User: What is the target, and where does the binder sit on it?

Model: The target is lipoprotein NlpI from Marine Group I, possibly just one domain of it. The binder, a nanobody, meets a largely helical surface and the stretch near the target's N-terminus. All structures here are computed models, and the outcomes are predictions drawn from them, not measurements.

User: These are the sequences, numbered sequentially along each chain, without an antibody numbering scheme.

Target: MSIDKGKSEGGEHDYSNDDELWALVDGFDDLPEDTSFEMAINYYDNALKIKPDHPVLLYRKGGFLCDADNYEEAIKIMDKILEIDSRYVDALFLKSKILSVIGKTEESKECKDRAEKMKEVLFCNQ

Starting nanobody: QVQLQESGGGLVQAGGSLRLSCAASGRTLFINAMGWFRQAPGKEREFVAAINLSGDDTKYVDSVKGRFTISRDNSKNTVYLEMNSLKPEDTAVYYCGARWEAFLENYGPPFYYYWGQGTQVTVSS

A model of the two together, with the target as the first chain:
């Protein structure tokens, strides 16, 4: 199936041409609608065996960890993404949201400010 | 789970206006963007507009700029698509999508994880 992916940036990297990645992402939609958050996390753990430490797949896992209220692990995943690609804007945004939810308001603001700064840098390079 | 419900579709004459609504419910805490997509018969689902729920960023496909406006209510649980100067080529099923990512430059359908069932918009000539 040919799907318009739009723009696909993980910081400095353009993932739009990675057909294997997007096949894994699209394969998630084949899961039943009543898929638990734990089953969704397991799906992305298996995808990560195929593409180890891929920031897009890590991000998806982190999102479902948030939906499962596993905030400490979600933060670890966001931090791992940022070690791989320090300009992964959405990892900073999601980390900021998690920090806000758990009451770490000053850390949340720092993450949000960093994300906004990175967003401006990415726009300037376009 | 996140549930999205679209409303406001219908039949309208060319040049007319419609306002679509999408209400999000369930576990919406981490939803940071919502968007509108459309699918005409025999075509792929395509991006129309998106809005960042934590900021004031919006993004539109070029063919609707100046005619469509995406907005949200204060609760951030409902987004709207105001469609003006409608054309027959705007005829499609319109879908609401939702996701965690706030950065709107990643805009295509694979970046959205939650979808509504769609609402039909038909623009007669």

How do they meet?

Model: CDR1 reaches a patch around the target's Y71, L94 and I98, CDR2 pairs with its K119, and CDR3 spreads across its W22, R60, D90 and F123. Each trial is compared with the reference, the best design so far, which is initially this nanobody.

User: What happens with F30Y in CDR1, D57F in CDR2, and W100V and Y113S in CDR3?

Model: The variant underperforms heavily in silico and has no reliable pose. In the reference, binder F30 nestles among target C66, Y71, L94, K97, I98 and V101, while binder D57 pairs with target K119. Binder W100 and Y113 both lie against target R60. Losing a charge pair and aromatic bulk could be costly, but no substitution can be singled out.

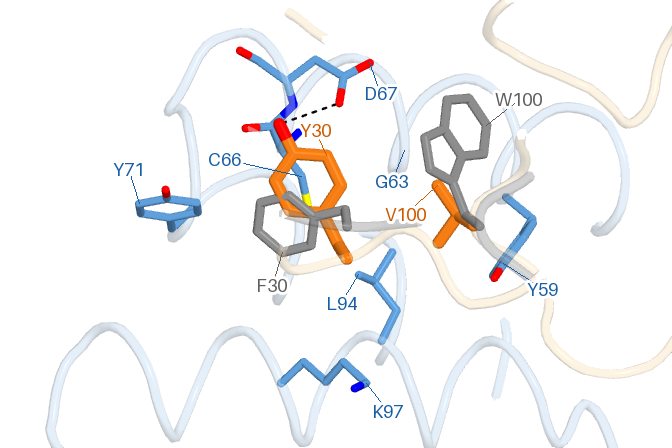
F30Y and W100V near target G63, C66, Y71 and L94, with old side chains gray, new ones orange and target residues blue. Here and below, any dashes link polar atoms that lie close in one sampled model; only those that persist from model to model count as bonds in the text.

User: What about R27N and L29G in CDR1?

Model: The pair is predicted to be deleterious. Binder R27 lies against target F37, forms a salt bridge with D69 and hydrogen-bonds to the D67 backbone, whereas the short, neutral asparagine only grazes that area. Glycine at binder position 29 gains a backbone hydrogen bond to target K97 but gives up leucine's packing on V101. Either loss may matter.

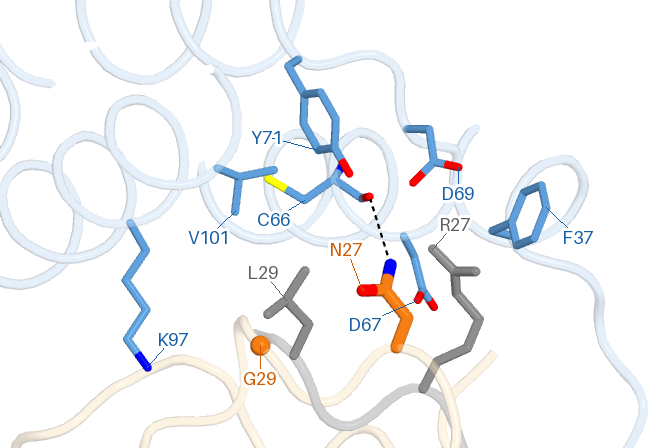
R27N and L29G with target F37, D69, K97 and V101.

User: How do A102D, N106F, P110K and Y113K fare in CDR3?

Model: The calculation strongly disfavors them and cannot place the variant with confidence. The original binder residues reach widely: A102 to target D90 and F93, N106 to S8 and E9, P110 to I3, W22 and R60, and Y113 to R60. With so much altered, the cause stays open.

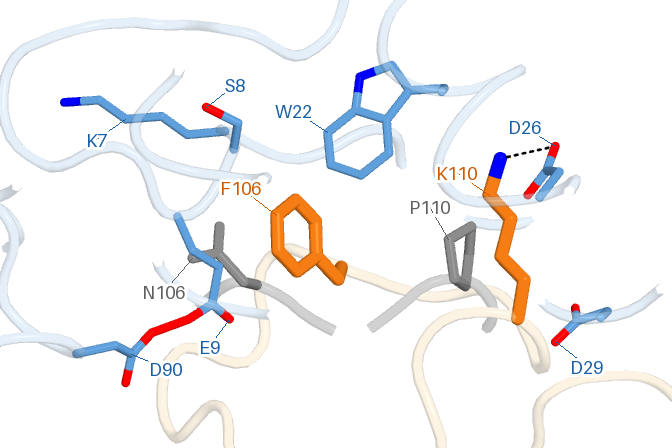
N106F and P110K with target S8, E9, W22 and D26.

User: And R27I by itself?

Model: It is predicted to be neutral, so the reference stays. Isoleucine loses the salt bridge to target D69 and only brushes F37 and D67, while binder Q1 settles against target F37. Arginine's contacts look dispensable here, which suggests, without proving it, that L29G matters more in the earlier pair.

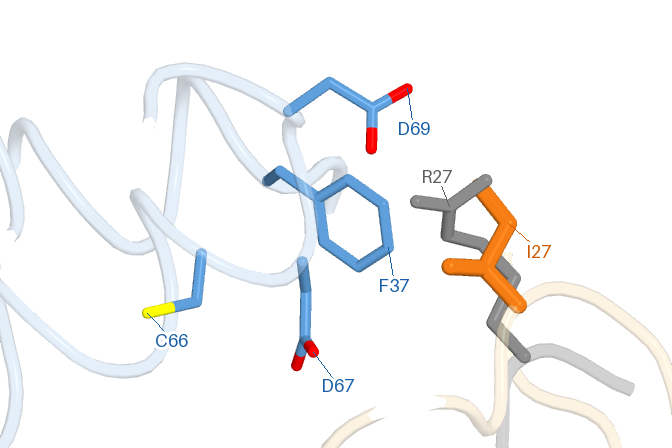
R27I with target F37, D67 and D69.

User: What does G108T do in CDR3?

Model: It makes a poorer predicted binder. Binder G108 shares a backbone hydrogen bond with target K5, but threonine keeps no stable contact. The pose shifts, and binder N106 and Y107 lose their contacts with target E9 and G6, respectively. The loop may need a backbone shape that glycine adopts easily and a branched residue resists.

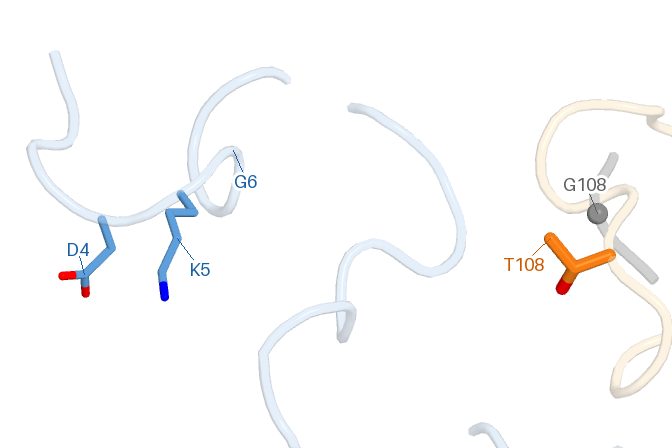
G108T with target D4, K5 and G6.

User: What about E101S in CDR3?

Model: This variant outperforms in silico and becomes the reference. The binder's glutamate rests against target Y59 and D90, placing acid beside acid. Serine hydrogen-bonds to D90 instead, and binder R99 gains a salt bridge to the same residue. Binder W100 also reaches target L94, although several hydrogen bonds involving backbone atoms disappear. Relief of charge repulsion is the likely benefit.

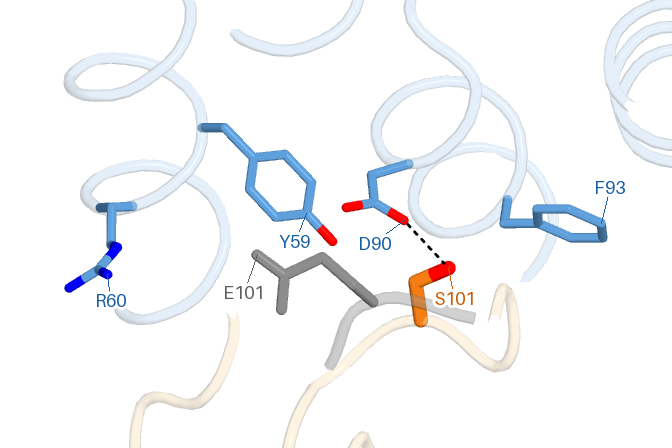
E101S with target Y59, R60 and D90.

User: How do F30W, S101N, N106G and P109N compare?

Model: They give a much poorer predicted binder, with no dependable pose. Tryptophan may crowd the patch that binder F30 occupies. Binder S101 and N106 both hydrogen-bond to target D90 in the reference, and both are replaced. Binder P109 has no lasting contact but may shape the loop. These effects cannot be separated.

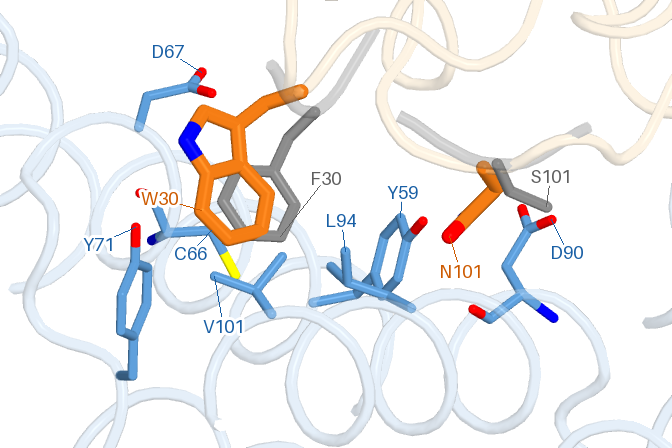
F30W and S101N, overlaid on the reference pose, with target Y71, D90 and L94.

User: And Y113D alone?

Model: It is predicted to be strongly deleterious, and the pose becomes uncertain. The ring of binder Y113 lies against target Y59 and R60. Aspartate could in principle pair with that arginine, but in this version of CDR3 it apparently cannot make up for the lost ring.

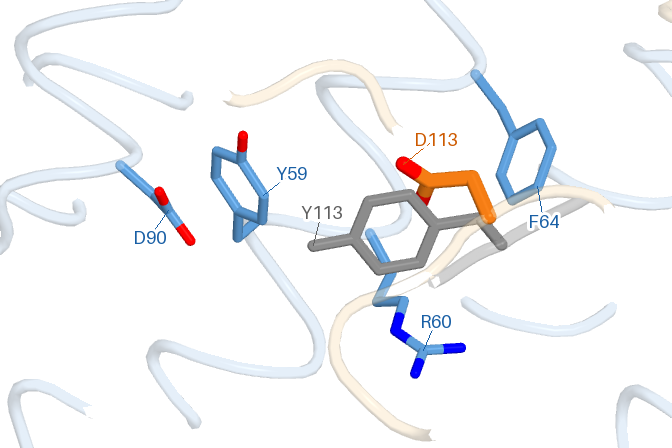
Y113D, overlaid on the reference pose, with target Y59, R60 and F64.

User: What comes of F103R with Y114F in CDR3?

Model: The pair underperforms by a wide margin in silico, leaving no trustworthy pose. Binder F103 sits among target V89, F93, K119 and F123, where arginine would bring positive charge close to a lysine. Y114F removes the binder hydroxyl that bonds to target D67. Either or both could be responsible.

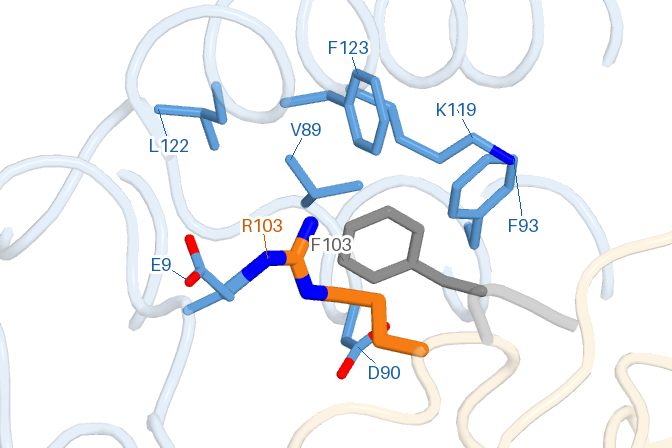
F103R with target V89, F93, K119 and F123.

User: What about S101K, F103L, Y107I and Y112F?

Model: This set is heavily disfavored by the calculation, which finds no convincing placement. A long lysine replaces the compact binder serine bonded to target D90, and leucine replaces the ring beside target F93. Binder Y107 and Y112 only skim target E9 and R60, so they seem less likely causes, though nothing isolates them.

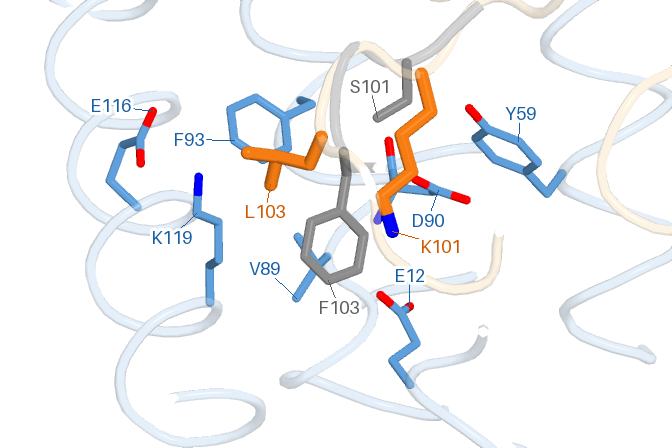
F103L and S101K, overlaid on the reference pose, with target V89, D90 and F93.

User: How does CDR1 take R27L with F30L?

Model: The result is a far poorer predicted binder whose pose is unresolved. Binder R27 gives up its links to target F37, D69 and Y71, and leucine offers less surface than F30 to the patch around target L94 and I98. Since R27I is neutral in the starting design, suspicion falls on F30L, but only indirectly.

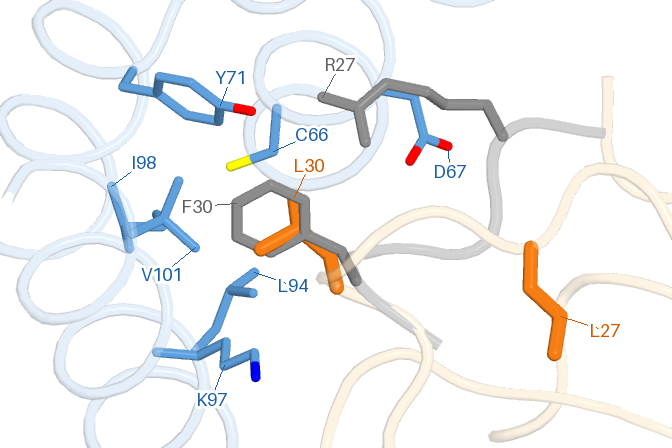
F30L and R27L with target D67, Y71, L94 and I98.

User: And F30Y with P110T?

Model: Together they are predicted to be highly deleterious, and no firm pose emerges. Tyrosine adds a hydroxyl where binder F30 meets mostly nonpolar target surface. Threonine replaces binder P110, which rests on target W22 and bonds to R60 through its backbone. The blame could lie at either position.

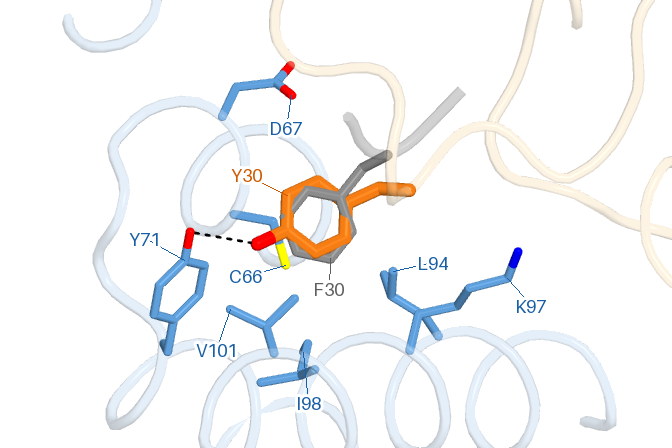
F30Y with target C66, Y71, L94 and I98.

User: What does L29D do?

Model: The calculation disfavors it. Binder L29 covers target V101, whereas aspartate loses that contact and makes only a glancing approach to K97, with no salt bridge. New contacts elsewhere do not compensate. Together with the L29G variant, this suggests the position benefits from a hydrophobic side chain.

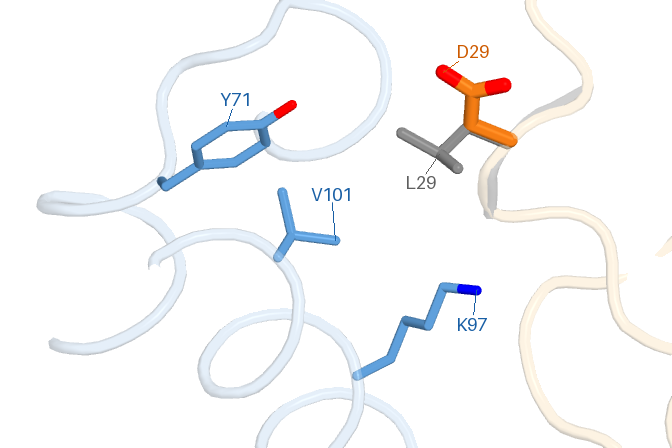
L29D with target Y71, K97 and V101.

User: What about E105Y and P110R in CDR3?

Model: The pair is predicted to be beneficial, and both carry into the new reference. Binder E105 touches only target F123, while tyrosine also reaches K119 and hydrogen-bonds to D90 and the backbone of E9 and G10. Binder R110 keeps proline's contacts with target W22 and R60, adding packing on V25 and a salt bridge to D26. Binder N106 loses its bond to target D90. Both substitutions broaden the interface, so neither takes sole credit.

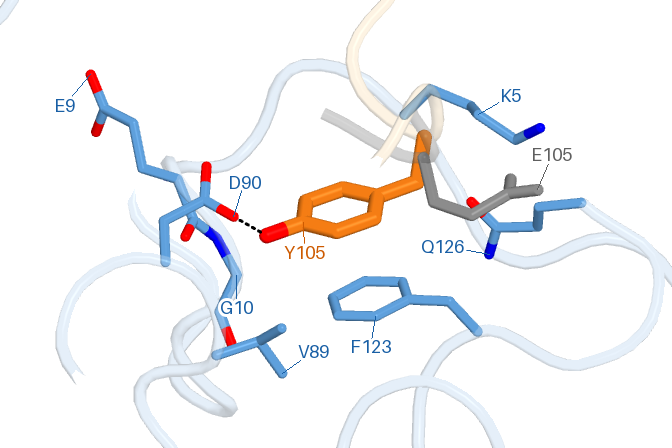
E105Y with target E9, G10, D90 and F123.

User: And A102D, F103G, Y105E and Y113D?

Model: This combination is favored by the calculation and becomes the reference. The pose shifts. Binder D102 and G103 only graze target F93, which their predecessors pack against, and binder D113 leaves target R60. Binder position 105 returns to glutamate, losing tyrosine's hydrogen bonds but forming a salt bridge with target K119. Binder D57 also pairs with that lysine, while L29 and N32 engage target K97.

The contacts do not fully explain the gain, particularly as Y113D alone is strongly disfavored in an earlier reference. The changed surroundings and pose may make that ring unnecessary.

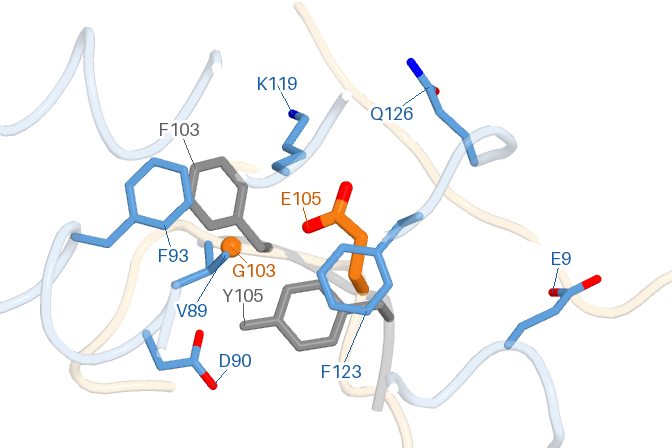
Y105E and F103G with target D90, F93, K119 and F123.

User: Which design is best overall?

Model: This last one, a far better predicted binder than the start, with a confidently modeled interface. It carries E101S, A102D, F103G, P110R and Y113D.

Final nanobody: QVQLQESGGGLVQAGGSLRLSCAASGRTLFINAMGWFRQAPGKEREFVAAINLSGDDTKYVDSVKGRFTISRDNSKNTVYLEMNSLKPEDTAVYYCGARWSDGLENYGPRFYDYWGQGTQVTVSS

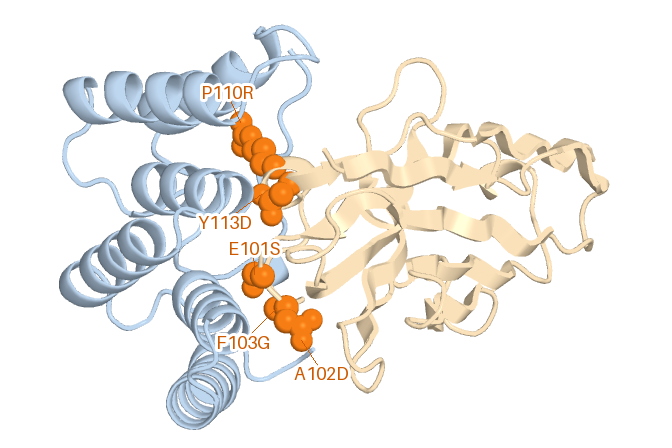
The final complex, with the target pale blue, the binder pale orange and side chains that differ from the start as orange spheres.

User: So what does this target want from a binder?

Model: The predictions favor hydrophobic anchors surrounded by matched polar groups. Binder F30 fills the patch at target Y71, L94 and I98, L29 covers target V101, and binder W100 lies across target R60, G63 and F64. Every variant replacing F30 or W100 fares badly in silico, though always alongside other substitutions.

Target D90 suits a small hydrogen-bond donor at binder position 101, supported by R99 and N106. In the best model, target K119 takes acids at binder positions 57 and 105, target W22 and D26 take arginine at 110, and target D67 takes the hydroxyl of binder Y114.

The calculations argue against glutamate at binder position 101, aspartate at 29 and threonine in place of G108. Position 27 appears more forgiving, while the rings at 103 and 113 are shown to be expendable only as part of a combined change to CDR3.